Side-chain replacements in a minibinder for ribosomal protein uL18

The target is large ribosomal subunit protein uL18.

Target sequence: MITKTSKNAARLKRHARVRAKLSGTAERPRLNVFRSNKHIYAQIIDDVNGVTLASASTLDKDLNVESTGDTSAATKVGELVAKRAAEKGISDVVFDRGGYLYHGRVKALADAAREAGLKF

Starting binder sequence: GEIDEYGYPESAYSPRLTAIYEYMVDRMDYSDLLQFERFLLRQFREFPNPSSALMLKVARERVAEVEAQ

All structures and binding outcomes here are computed predictions, not laboratory measurements.

Binder Met24 rests against target Tyr41 and Gln43. Does Met24 to Tyr make the binder stick better? Result: No, predicted binding is worse than for the parent sequence, the best design so far. The variant cannot be placed reliably on the target, perhaps because a rigid ring fits poorly where flexible methionine lay.

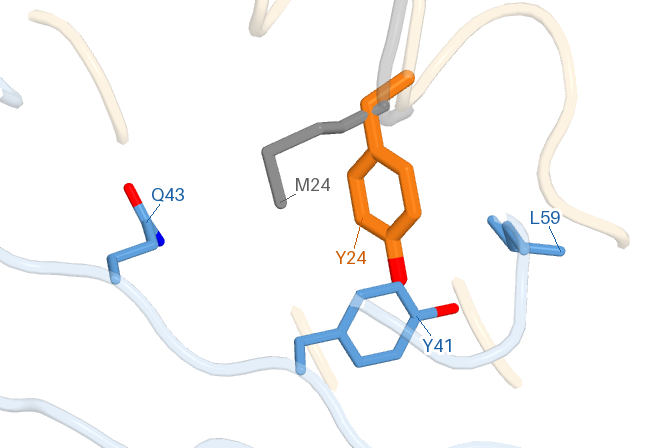
Met24 to Tyr overlaid on the parent pose, with the old side chain gray, the new one orange, and target Tyr41, Gln43 and Leu59 blue. In every panel, a dashed line is a polar contact in that particular model; the discussion ignores those that don't recur across predictions.

Binder Tyr21 hydrogen-bonds to target Thr52, and binder Met28 touches target Tyr41. Is it true that Tyr21 to Phe with Met28 to Phe leaves binding about equal? Result: False; the variant is predicted to bind worse, and its placement is uncertain. Losing the tyrosine hydroxyl may matter, but the two effects cannot be separated.

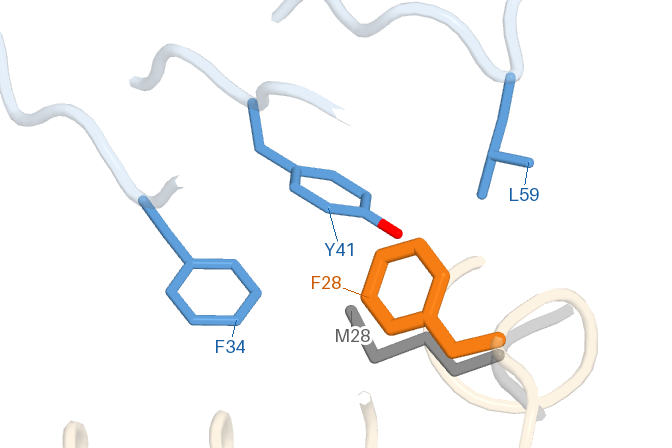
Met28 to Phe overlaid on the parent pose, near target Phe34, Tyr41 and Leu59.

Ser51, in the binder's third helix, sits against target Gly50. Would Ser51 to Tyr destabilise the complex? Result: Yes, the modelled complex is less stable. No dependable arrangement emerges, suggesting too little room for a large ring.

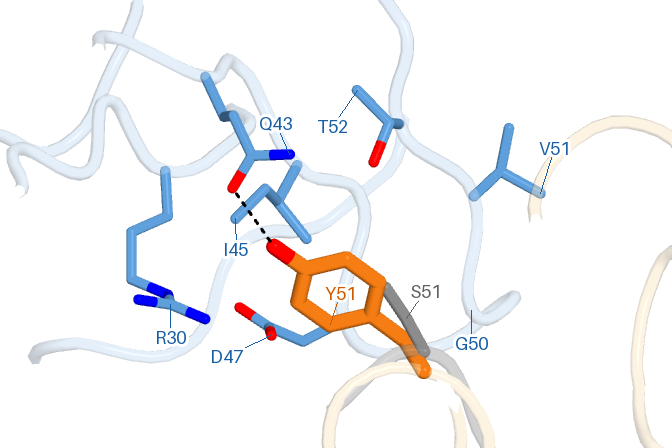
Ser51 to Tyr, with target residues including Gly50, Val51 and Thr52.

Arg27, in the binder's first helix, only grazes target Leu59. What's the verdict on Arg27 to Asn? Result: Neutral, with predicted binding about unchanged. Asn27 settles against that leucine without apparent benefit, and the parent sequence stays.

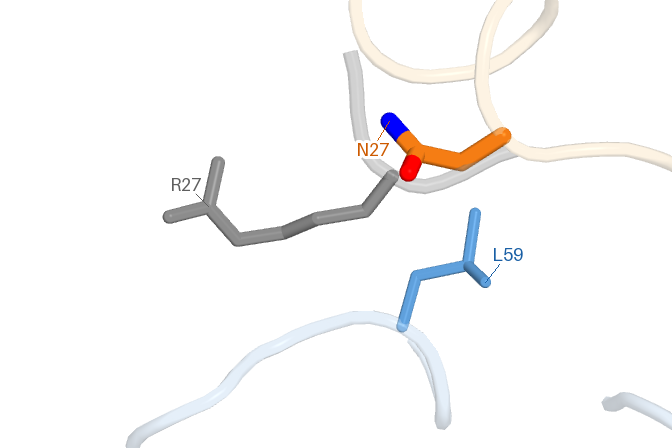
Arg27 to Asn beside target Leu59.

Phe47, in a binder loop, nestles against target Leu22, Ser23 and Arg30. Does Phe47 to Glu improve binding? Result: No, predicted binding weakens, with no clear bound position. Although glutamate could pair with arginine, this patch probably prefers a broad nonpolar surface.

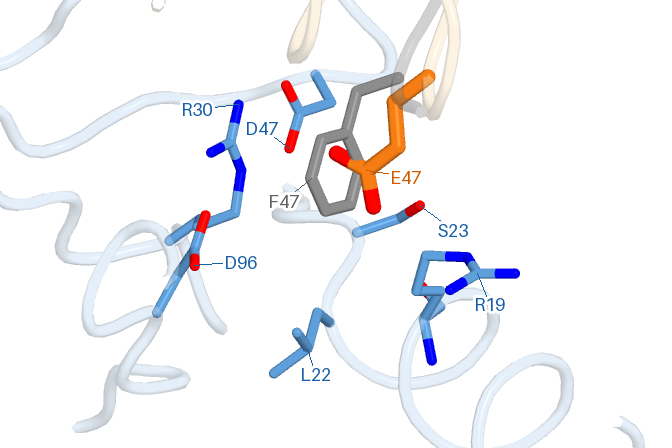
Phe47 to Glu overlaid on the parent pose, near target Leu22, Ser23 and Arg30.

Binder Leu17 touches target Thr52, while binder Ser51 meets target Gly50. True or false: Leu17 to Ile with Ser51 to Thr binds about as well as the parent sequence? Result: True, the predictions are about equal, and neither replacement is kept. Ile17 contacts target Val51 and Thr52, and binder Thr51 hydrogen-bonds to the backbone of target Gly50 and Val51. The added contacts bring no evident gain.

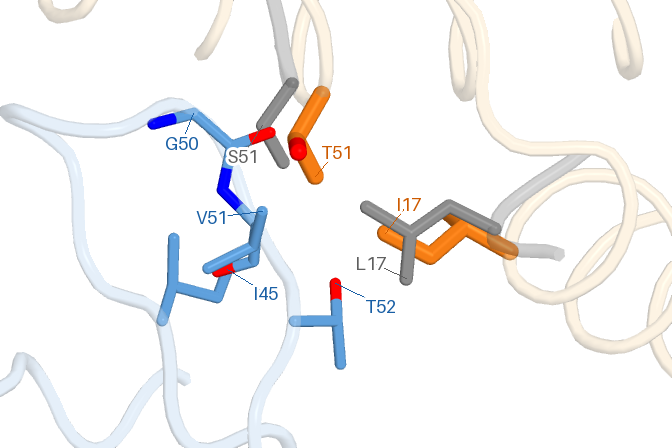
Leu17 to Ile and Ser51 to Thr, with target Ile45, Gly50, Val51 and Thr52.

Would Ser51 to Asn, at that same binder position against target Gly50, destabilise the complex? Result: No, the complex is predicted to be more stable, and Asn51 joins the parent sequence. It lies against target Gly50 and Val51 and hydrogen-bonds to target Thr52. A compact amide seems to reach this strand's polar groups without crowding it.

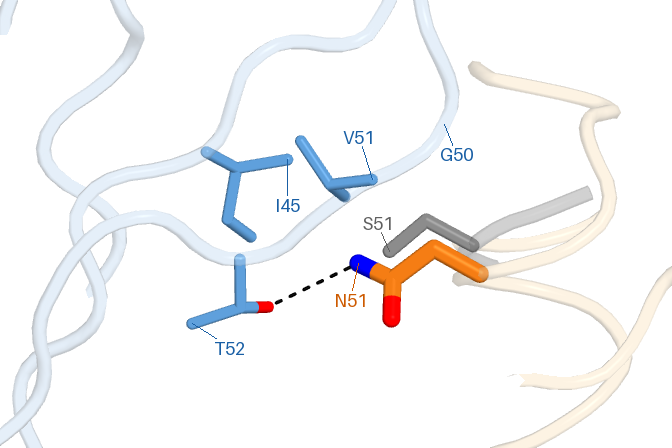
Ser51 to Asn, with target Ile45, Gly50, Val51 and Thr52.

Binder Arg16 brushes target Thr52, while binder Asn49 touches target Gly50 and hydrogen-bonds to the backbone of target Asp47. What's the verdict on Arg16 to Val with Asn49 to Gln? Result: Unfavourable, with far weaker predicted binding and no reliable placement. The longer amide might miss the backbone bond, or valine might unsettle the first helix.

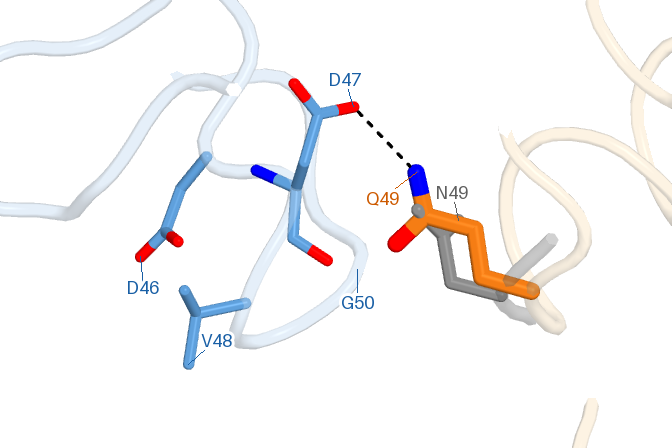
Asn49 to Gln, with target Asp46, Asp47, Val48 and Gly50.

Binder Leu17 now leans on target Val51. Does Leu17 to Gln tighten binding? Result: No, computed binding is worse. Gln17 only skims target Thr52, and a new contact between binder Pro48 and target Arg19 apparently cannot make up for the lost nonpolar packing.

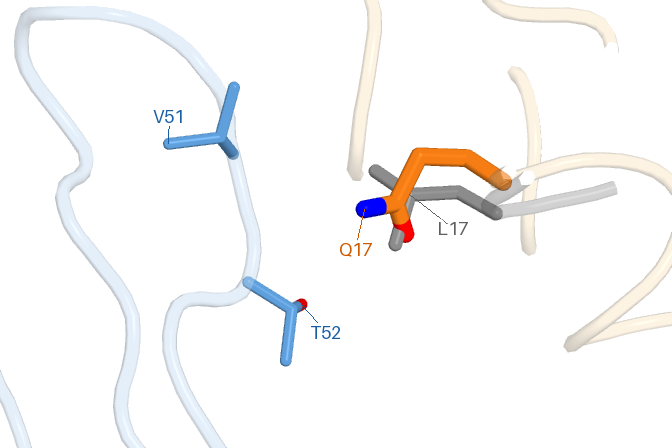
Leu17 to Gln beside target Val51 and Thr52.

Met28, in the loop after the binder's first helix, lies against target Tyr41. Is it true that Met28 to Phe alone makes little difference? Result: False; predicted binding is far worse. The bound arrangement is unresolved, so the ring may fit badly among its present neighbours.

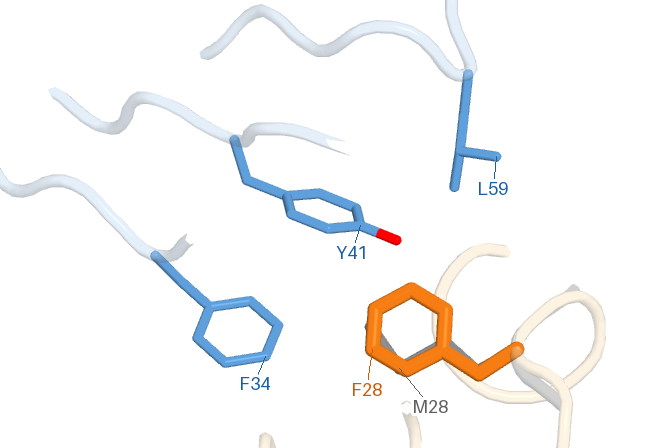
Met28 to Phe overlaid on the parent pose, with target Phe34, Tyr41 and Leu59.

Arg45, in the binder's second helix, makes glancing contact with target Arg19. Would Arg45 to Asp destabilise the complex? Result: No, modelled stability stays about the same, and the parent sequence stands. Asp45 forms a salt bridge with target Arg11 and a hydrogen bond with target His15. The cost of shedding water may cancel these gains.

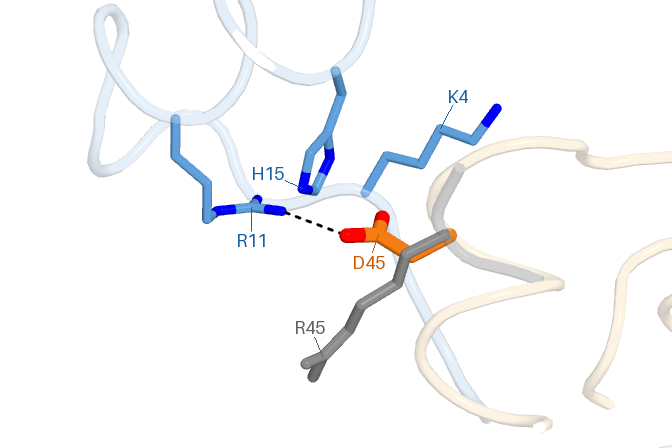
Arg45 to Asp, with target Lys4, Arg11 and His15.

Phe39, midway along that binder helix, covers target Phe34 and Gly98. What's the verdict on Phe39 to Val? Result: Unfavourable; predicted binding drops sharply, and the variant finds no convincing position. Valine is probably too short to span the surface the ring covered.

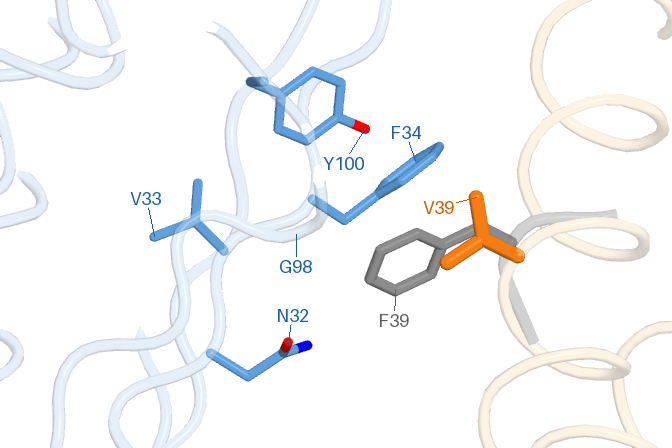
Phe39 to Val, with target residues including Phe34, Gly98 and Tyr100.

Glu46, ending the binder's second helix, hydrogen-bonds to target His15 and touches target Val18. Does Glu46 to Leu help the binder stick? Result: Yes, predicted binding improves, and Leu46 is carried forward. It packs against both residues, while the backbones of binder Arg45 and Leu46 hydrogen-bond to target Arg19. This face of the target helix seems to suit a nonpolar partner better than a charged one.

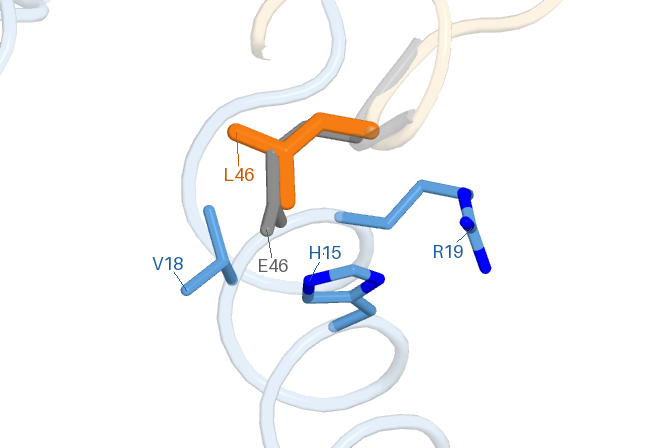
Glu46 to Leu, with target His15, Val18 and Arg19.

Binder Gln43 hydrogen-bonds to target Arg30, and binder Phe47 now contacts target Arg19, Leu22, Ser23, Arg30 and Asp47. True or false: Gln43 to Ser with Phe47 to Tyr matches the parent sequence? Result: False; computed binding is far worse. Ser43 makes no lasting contact, Tyr47 loses target Arg19 and Leu22, and binder Leu46 leaves target Val18. Serine's short reach, the ring's added hydroxyl or both could be responsible.

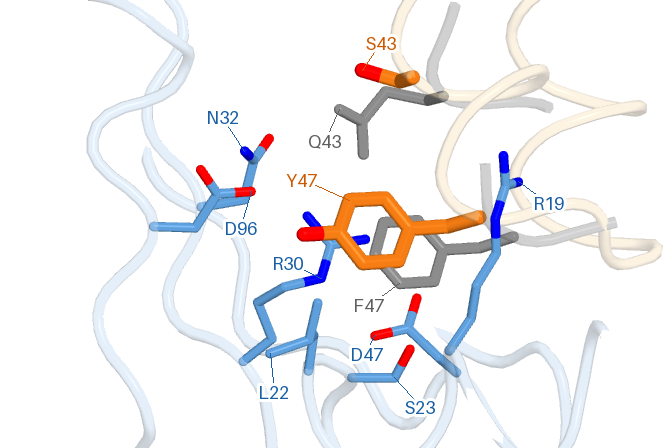
Gln43 to Ser and Phe47 to Tyr, with target residues including Arg19, Leu22 and Arg30.

Binder Leu17 touches target Val51, and binder Tyr21 hydrogen-bonds to target Thr52. Would Leu17 to Phe with Tyr21 to Ser destabilise the complex? Result: Yes, predicted stability falls steeply. Phe17 shifts to target Thr52, Ser21 holds no consistent contact, and binder Arg45 loses its backbone bond to target Arg19. Together the replacements may disturb how the binder sits.

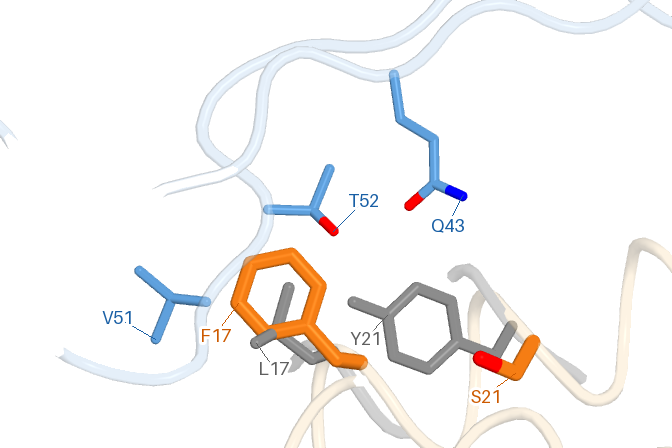
Leu17 to Phe and Tyr21 to Ser, with target Gln43, Val51 and Thr52.

Binder Met28 meets target Tyr41, and binder Phe36, in the second helix, meets target Phe34. What's the verdict on Met28 to Phe with Phe36 to Tyr? Result: Favourable; predicted binding improves, and both enter the parent sequence. Phe28 contacts target Phe34, His39 and Leu59, while Tyr36 spans target Phe34 and Tyr41. Binder Met24 also gains target Leu59, and binder Phe39 gains target Tyr100. Since Phe28 alone fared badly earlier, its value seems to depend on its surroundings, which now include both Tyr36 and Leu46.

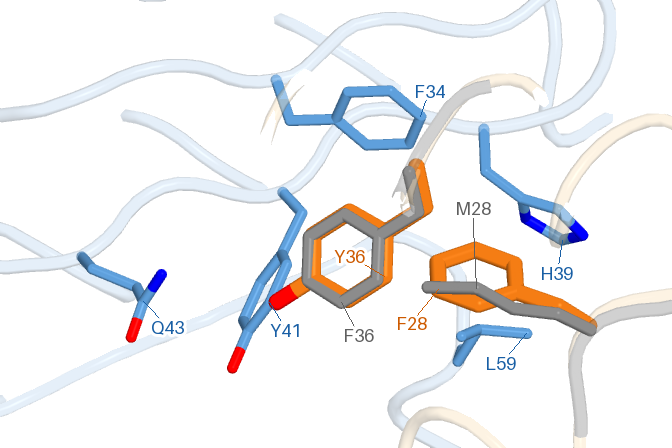
Met28 to Phe and Phe36 to Tyr, with target residues including Phe34, His39, Tyr41 and Leu59.

Binder Leu17 rests on target Val51, and binder Tyr36 on target Phe34 and Tyr41. Does Leu17 to Gln with Tyr36 to Phe strengthen binding? Result: No, predicted binding is worse. Phe36 keeps both aromatic partners, whereas Gln17 merely grazes target Thr52. Gln17 was unfavourable alone, making it the likelier cause, though the missing hydroxyl may contribute.

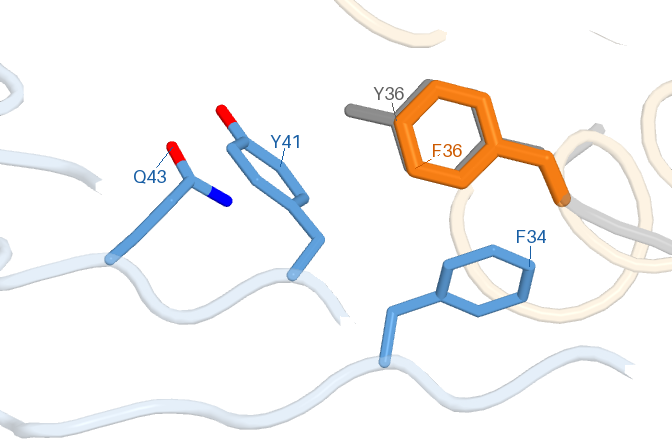
Tyr36 to Phe, with target Phe34, Tyr41 and Gln43.

Binder Asp32 hydrogen-bonds to target Ser36, and binder Phe47 occupies the patch around target Leu22 and Arg30. Is it true that Asp32 to Met with Phe47 to Met leaves binding about level? Result: False; predicted binding is far worse, with no trustworthy placement. Losing either the hydrogen bond or the flat ring could explain it.

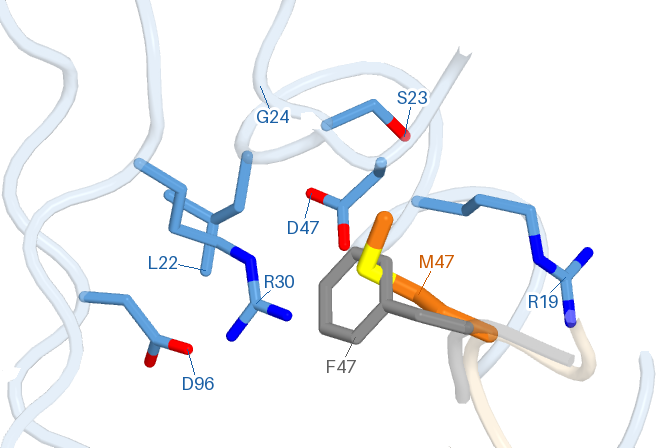
Phe47 to Met overlaid on the parent pose, near target Arg19, Leu22, Ser23 and Arg30.

The best design carries Met28 to Phe, Phe36 to Tyr, Glu46 to Leu and Ser51 to Asn. It is predicted to bind far better than the start, with a confidently modelled interface.

Final binder sequence: GEIDEYGYPESAYSPRLTAIYEYMVDRFDYSDLLQYERFLLRQFRLFPNPNSALMLKVARERVAEVEAQ

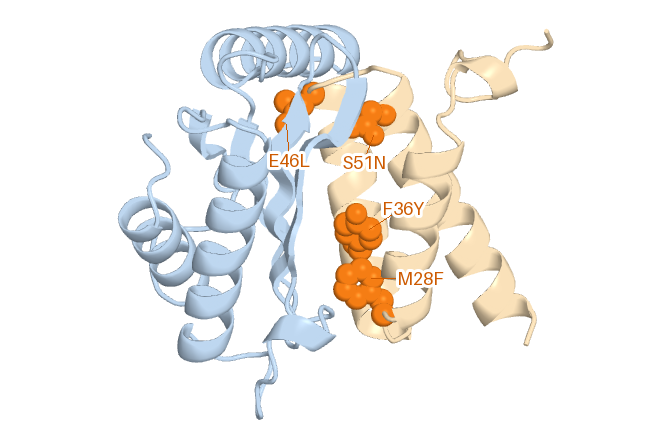
The final complex, with the target pale blue, the binder pale orange and side chains that differ from the start as orange spheres.

For this target, the predictions favour an aromatic centre, with binder Phe28, Tyr36 and Phe39 gathered around target Phe34, although the first two are supported only as a pair. They also favour nonpolar side chains on the flanks: binder Phe47 by target Leu22 and Arg30, binder Leu46 on target His15 and Val18, binder Leu17 on target Val51, and a flexible binder Met24 against target Tyr41 and Leu59.

Around that packing, the favoured design places polar groups. Binder Asn51 and Tyr21 hydrogen-bond to target Thr52, and binder Asp32, Gln43 and Asn49 bond to target Ser36, Arg30 and the Asp47 backbone, respectively. Of these binder positions, only 51 is tested alone, and the salt bridge from binder Asp29 to target Lys38 is untested. In the binder, the predictions argue against tyrosine at 24 or 51, glutamine at 17, a short valine at 39 and a negative charge at 47, and they show no clear reward for extra polar contacts at 45.